The target was a type I restriction modification DNA specificity domain-containing protein from Actinomycetes, with the sequence: MFIPDVFDTMAASKSWYDRVHLVQGPGRNLYLSQTQAANSIADVVADQTGQKERGNCITVTLKTQATFYQPAPFYTAQNFLIFRHKRLDEASGLFLVTTMRRALQKFSWGYGVSMARLRATRIMVPVTTDADGETVVDWAGMAQYGRALRVRAERRLEPVLEVA

The starting design was an 84-residue minibinder: MSFEDFKGEFSGDFEDLFKEALENFDDFLEENEDVDDDDDDFIDETFDFAMIFYKLAKFMVKKNPGLPPAFLESVKNFALTILL

Predicted complex (target, then binder):
């Protein structure tokens, strides 16, 4: 299924600032950048002049194709795409991010990203039949796969959880 | 402790370490663009970075309870994502 057809919306971030223009001071707001580290979190910043993007979404960075589920509200740098769906949660998000990251690897380094190329990118998702007999994305199935993926990943992290 | 207290107390050390770790991971990925993502050494180094970020985030949240609860959750989500 094409990436945009899985989600309710795909839109550029409207809550972006260049880092040099960030209001300095004490704050509790996540600022995301093109980094592929730490869920794209580059800093924790003061309130800016605009509203934050809402959490519970998937972000994709156009320059680096960093793809993460975002549980919390945030500000961004330029060149962020935000994917939302009413059924999206941390479990289905982990599944979707995993399949999206593999599909987006073709855009790194030597093959430029465009909106058209992204709209033409397919991902593997489970499907089911609705009450009308139509084939639809199986959001409950993705959440189930996401919970299983989380258990596997948490076992690999278990040594870190015991830091003294 | 509020985030304001944390940022003042750690602005020289932990903020620098967190930012240094971000740069080091981005450099690691750039230097290994042509390495298969199932390569054992690449996986091991990626795991080490995930542990570094998670340990730093746990320490930062412990020192500053004013940090948003989702800060640690987001860094954990990073670790879960890259270990798959």
């Amino acid at each position: 299924m094409f990436i945009p057809d899985v989600f309710d919306t795909m839109a550029a971030s409207k809550s972006w600032y260049d880092r040099v223009h960030l209001v300095q001071g004490p704050g509790r707001n996540l600022y995301l950048s093109q980094t592929q580290a730490a869920n794209s979190i580059a800093d924790v910043v003061a309130d800016q002049t605009g509203q934050k993007e809402r959490g519970n979404c998937i972000t994709v960075t156009l320059k680096t194709q960093a793809t993460f589920y975002q549980p919390a509200p945030f500000y961004t740098a330029q060149n962020f795409l935000i994917f939302r769906h009413k059924r999206l949660d941390e479990a289905s998000g982990l599944f979707l991010v995993t399949t999206m990251r593999r599909a987006l690897q073709k855009f790194s380094w030597g093959y430029g990203v465009s909106m058209a190329r992204l709209r033409a990118t397919r991902i593997m998702v489970p499907v089911t039949t609705d009450a009308d007999g139509e084939t639809v994305v199986d959001w409950a199935g993705m959440a189930q796969y996401g919970r299983a993926l989380r258990v596997r990943a948490e076992r690999r992290l278990e040594p870190v959880l015991e830091v003294a | 402790m509020s985030f304001e207290d944390f940022k003042g107390e750690f602005s020289g050390d932990f903020e620098d370490l967190f930012k240094e770790a971000l740069e080091n991971f981005d450099d690691f990925l750039e230097e290994n663009e042509d390495v298969d993502d199932d390569d054992d050494d690449f996986i091991d180094e990626t795991f080490d970075f995930a542990m570094i970020f998670y340990k730093l985030a746990k320490f930062m949240v412990k020192k500053n309870p004013g940090l948003p609860p989702a800060f640690l959750e987001s860094v954990k989500n990073f670790a879960l994502t890259i270990l798959l």

The site comprised a target loop running from Thr35 to Asn39, neighbouring strand residues including Val44 and Phe68, and a helical surface extending from Leu149 to Val163. Binder helix 2 lay against the loop, helix 3 met the far end of the helical surface, and helix 4 spanned both regions. All structures and outcomes described here were computed, and none was tested experimentally.

## Design 1

F3S/P68W altered binder Phe3, which had no stable target contact, and Pro68, which rested against target Arg28. The design ranked far worse than the starting sequence, and no reliable binding mode emerged. Tryptophan may have crowded the loop contact, or serine may have weakened the packing of helix 1.

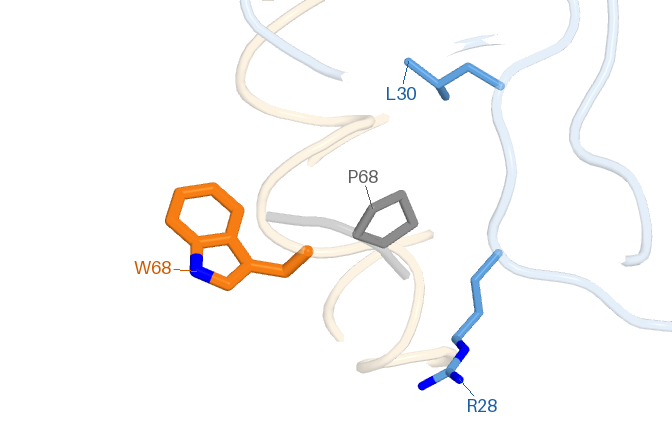
P68W beside target Arg28 and Leu30, with the old side chain in gray, the new one in orange and target residues in blue. Each close-up shows one of several predicted models, with close polar atoms joined by dashes; the description keeps to bonds found in a majority of the models.

## Design 2

In L67I/S74I, the replaced leucine had contacted target Val44, and the serine had lain against target Asn39 and Pro71. The modelled interface deteriorated sharply, leaving the binder's position uncertain. Isoleucine branches close to the backbone and may have fitted poorly at either site.

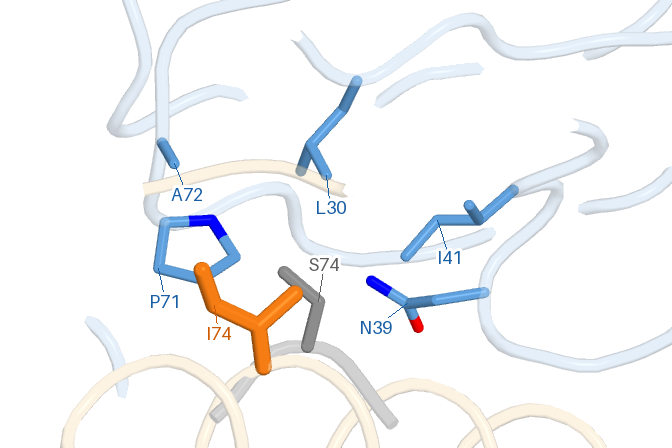
S74I among target Leu30, Asn39, Ile41, Pro71 and Ala72.

## Design 3

A79K replaced a helix 4 alanine that touched target Leu157. This was predicted to be very harmful, and the complex could not be modelled with confidence. A long, charged side chain probably could not be accommodated where a methyl group had met a hydrophobic surface.

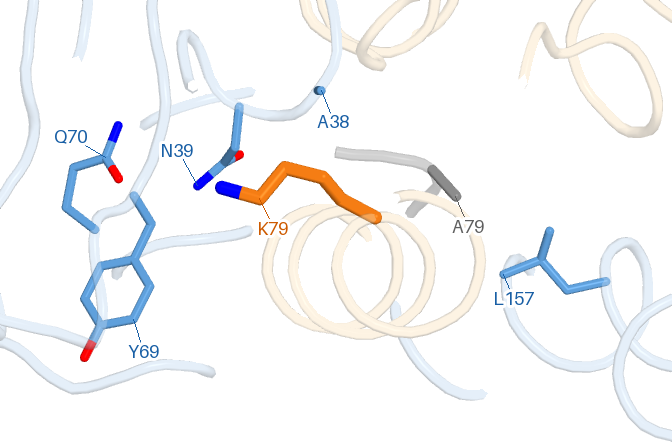
A79K with target Ala38, Asn39, Tyr69, Gln70 and Leu157.

## Design 4

K55A shortened a helix 3 lysine lying against target Val163. Predicted affinity was much higher, and this became the parent sequence. Ala55 only grazed target Val160 and Val163, but binder Phe3 now reached Pro159 and Val160, and binder Met51 reached Pro159. Removing the bulky, charged group apparently let neighbouring hydrophobic residues settle onto this nonpolar patch.

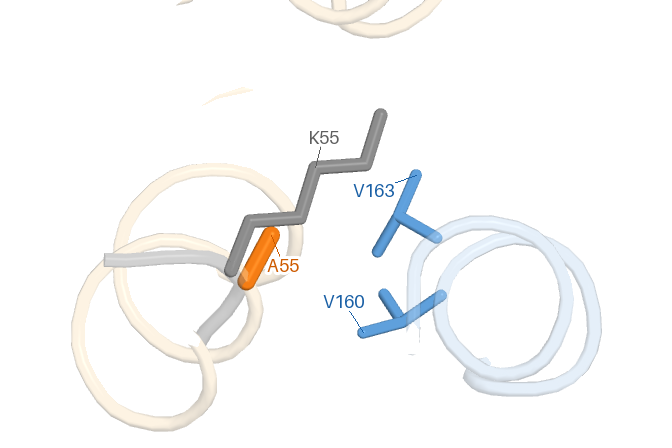
K55A near target Val160 and Val163.

## Design 5

S74N enlarged a serine that, in the new parent sequence, lightly touched target Leu30, Asn39, Ile41, Pro71 and Ala72. The design ranked worse. Asn74 made firmer contact with Leu30, Asn39 and Pro71 and hydrogen-bonded to target Gln70, but binder Asn77 lost its packing against Tyr69, as did binder Leu83 against Ala153. The larger side chain may have displaced helix 4, trading contacts along the helix for local gains.

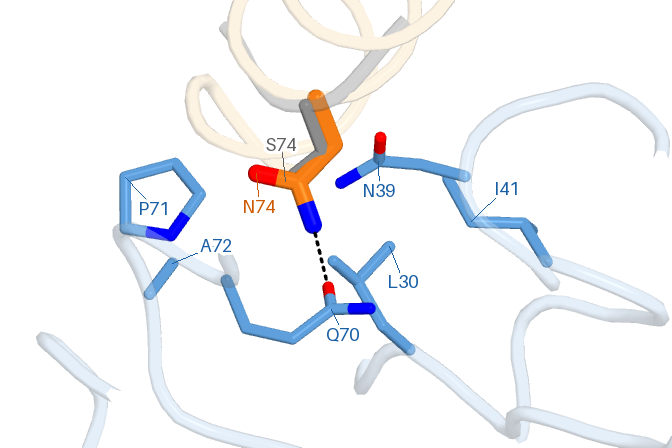
S74N surrounded by target Leu30, Asn39, Ile41, Gln70, Pro71 and Ala72.

## Design 6

F25L/T81K changed Phe25, which covered target Gln36 and Ala37, and Thr81, which met target Phe68 and Arg101. Predicted affinity was much lower, with no dependable arrangement of the chains. Lysine could have been crowded or repelled by Arg101, while leucine offered the loop less surface; the two effects were not separated.

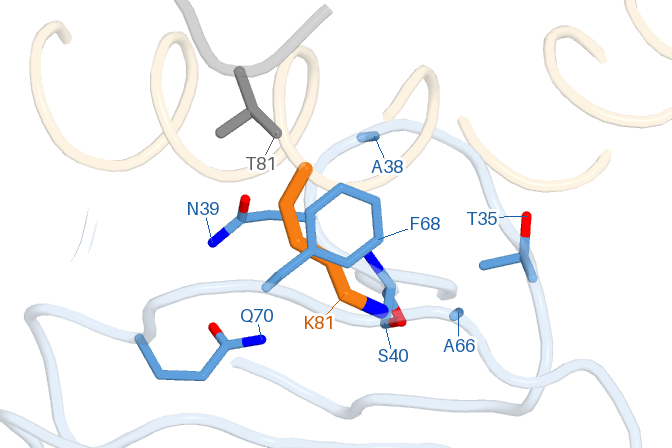
T81K near target Thr35, Ala38, Asn39, Phe68 and Gln70.

## Design 7

S74F/L84Y placed aromatic rings at the lightly contacting Ser74 and at the terminal Leu84, which nestled against target Leu94 and Leu149. The pair was predicted to be strongly harmful, and no convincing complex formed. Either ring may have exceeded the available space.

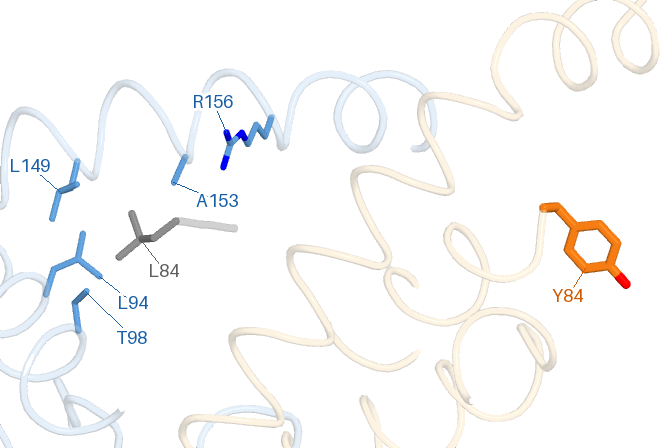
L84Y with target Leu94, Thr98, Leu149, Ala153 and Arg156.

## Design 8

E33Q/F78M replaced Glu33, which brushed target Trp109, and Phe78, which lay against target Ala37, Ala38, Asn39 and Phe68 and made a backbone hydrogen bond to Asn39. The modelled interface deteriorated severely, and the binder had no well-defined placement. Loss of the extensively contacting ring seemed the likelier cause, although neither replacement was tested alone.

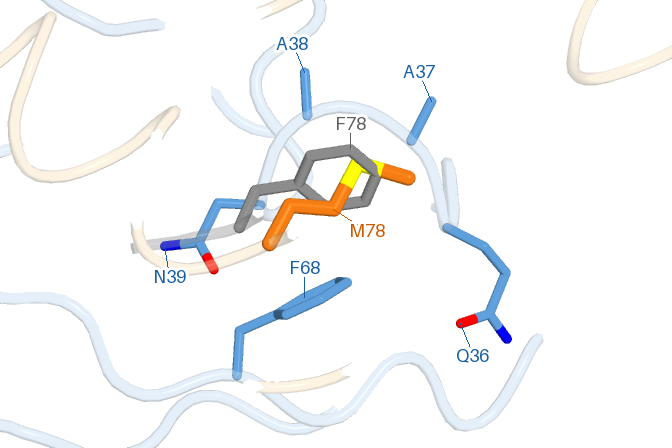
F78M against target Gln36, Ala37, Ala38, Asn39 and Phe68.

## Design 9

A70F/S74L enlarged two small residues on the same face of helix 4, both in light contact with target Leu30 and Ala72. It ranked far worse and gave no trustworthy model of the complex. Every larger residue tried at position 74 had appeared in a poorer design, suggesting limited room, though only asparagine was examined in isolation.

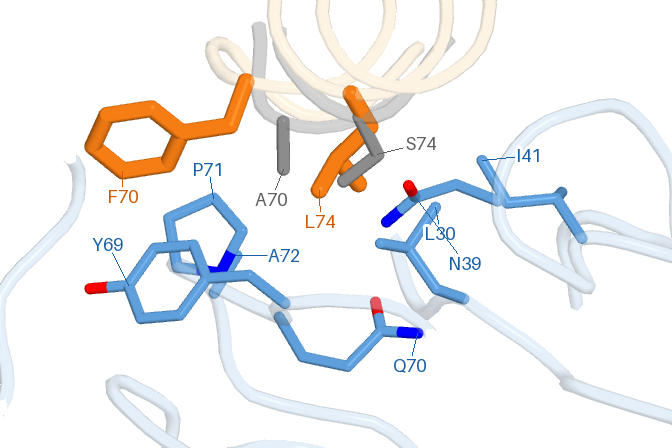
A70F/S74L beside target Leu30, Asn39, Ile41, Pro71 and Ala72.

## Design 10

K7P/G66D replaced Lys7, which formed a salt bridge with target Glu162 and touched Val163, and the loop residue Gly66, which skimmed target Arg28. Predicted affinity was lower. Pro7 kept no stable contact, and Asp66 only brushed target Gly27 and Arg28. Binder Ser74 gained packing against Asn39, but Phe3 lost Pro159 and Leu83 lost Ala153. Proline may have distorted helix 1 as well as removing the salt bridge.

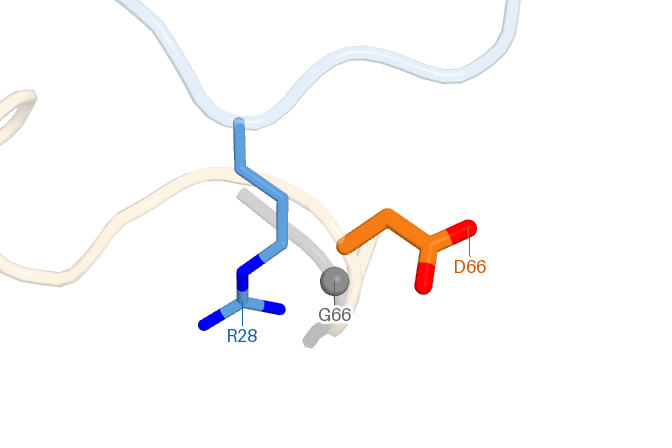
G66D next to target Arg28.

## Design 11

F53I/G66D combined the same loop replacement with a change at Phe53, whose ring rested on target Ala37 and Ala38. The modelled interface improved, and both replacements entered the parent sequence. Ile53 touched those alanines only lightly, and Asp66 grazed Gly27. Binder Leu22 gained contact with Ala38, Ser74 with Asn39, and Leu84 a backbone hydrogen bond to Arg156. Binder Lys19 moved away from the like-charged target Arg19, although Lys76 lost its salt bridge with target Glu154. The smaller residue at position 53 may have let the surrounding helices seat better.

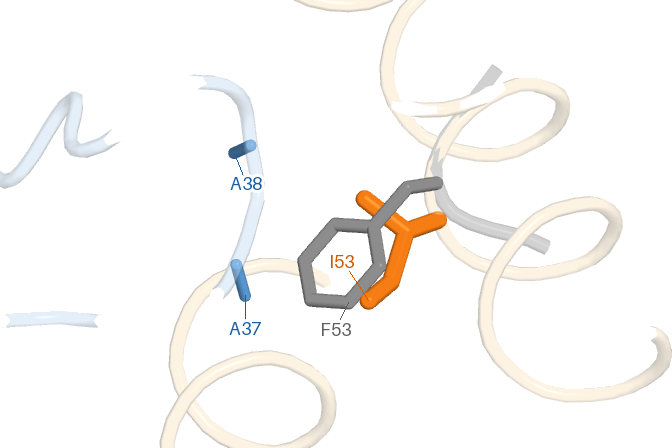
F53I opposite target Ala37 and Ala38.

## Design 12

D66G restored glycine in place of the aspartate that skimmed target Gly27. The reversal was predicted to be harmless but brought no gain, so Asp66 was retained. Glycine made the same marginal contact, indicating that F53I accounted for the preceding improvement.

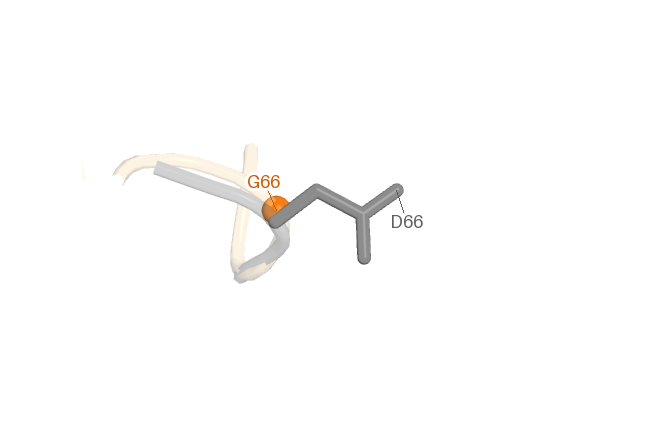
D66G, with no target residue near enough to be drawn.

## Design 13

L22V/K58I altered Leu22, which contacted target Ala37 and Ala38, and Lys58, which touched target Ala164. Predicted affinity was essentially unchanged, and the parent sequence was kept. Val22 held only Ala37, Ile58 still met Ala164, and binder Phe71 lost its packing against Leu30. Both positions seemed tolerant of these aliphatic residues, unless opposing effects cancelled.

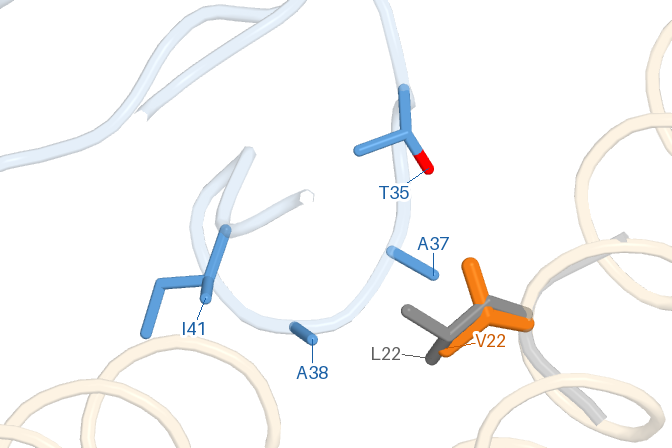
L22V near target Thr35, Ala37, Ala38 and Ile41.

## Design 14

F78V/L84Y changed the phenylalanine spanning target Ala37 to Asn39 and Phe68, together with the leucine against target Leu94 and Leu149. The design ranked far worse, and its binding mode was unresolved. Valine, like methionine, presumably could not substitute for the flat ring, but tyrosine at position 84 had also appeared in an earlier poor design, so either could have been responsible.

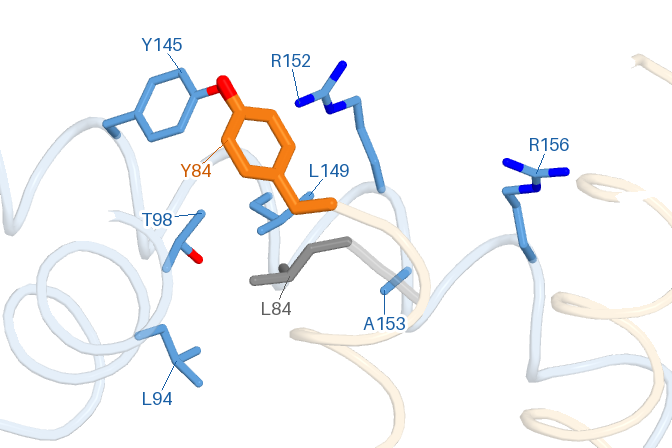
L84Y among target Leu94, Thr98, Tyr145, Leu149, Arg152, Ala153 and Arg156.

## Design 15

K58Y introduced a ring in place of the lysine touching target Ala164. Predicted affinity fell steeply. Tyr58 lay against target Leu161 instead, while binder Tyr54 gained Leu161, Met51 gained Leu157, and Pro65 formed a backbone hydrogen bond to Arg28. However, binder Phe25 lost Gln36 and Ala37, and Phe3 lost Pro159. Since isoleucine had been tolerated alongside L22V, the bulky ring, more than the loss of charge, probably shifted the binder away from those contacts.

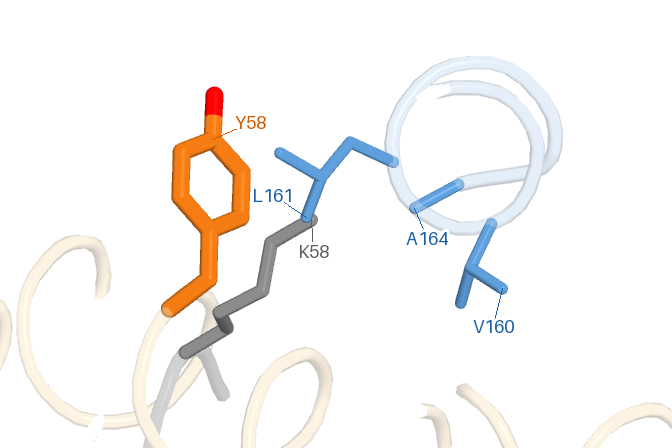
K58Y with target Val160, Leu161 and Ala164.

## The resulting sequence and its interface

Design 11, carrying F53I/K55A/G66D, was the best overall, ranking far better than the start with a confidently modelled interface: MSFEDFKGEFSGDFEDLFKEALENFDDFLEENEDVDDDDDDFIDETFDFAMIIYALAKFMVKKNPDLPPAFLESVKNFALTILL

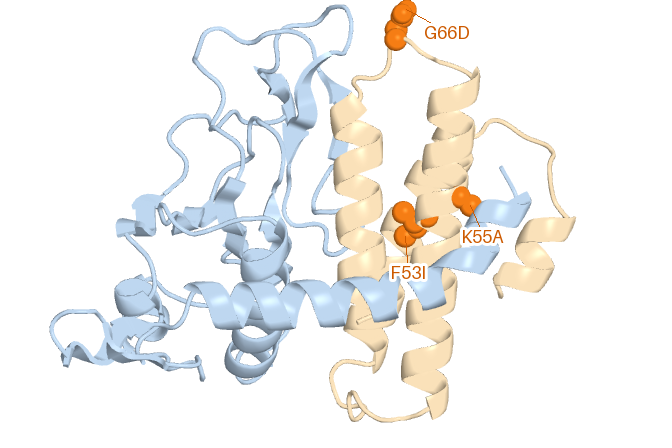
The final complex, with the target in pale blue, the binder in pale orange and side chains differing from the start as orange spheres.

The predictions favored hydrophobic coverage of the target loop by binder Phe25, Phe78 and an aliphatic residue at position 22, supported by hydrogen bonds from Asp26 to target Thr35 and from Asn77 to target Asn39. On the target's helical surface, binder Phe3, Met51 and Tyr54 covered the region around Val160, while Leu80, Leu83 and Leu84 extended the nonpolar contact towards Leu149. Binder Leu67 and Phe71 covered target Val44. Several of these residues were never varied, so their roles rested on modelled contacts alone.

The predicted gains came from reducing side chains, to alanine at binder position 55 and isoleucine at 53, which apparently allowed their neighbours to pack better. The models also favored keeping Ser74 and Ala79 small, and were indifferent between glycine and aspartate at 66. They disfavored lysine at 79, asparagine at 74 and tyrosine at 58. With less certainty, because the replacements were paired, they argued against losing the Phe78 ring or introducing proline at 7, lysine at 81, or aromatic bulk at 68, 70, 74 or 84.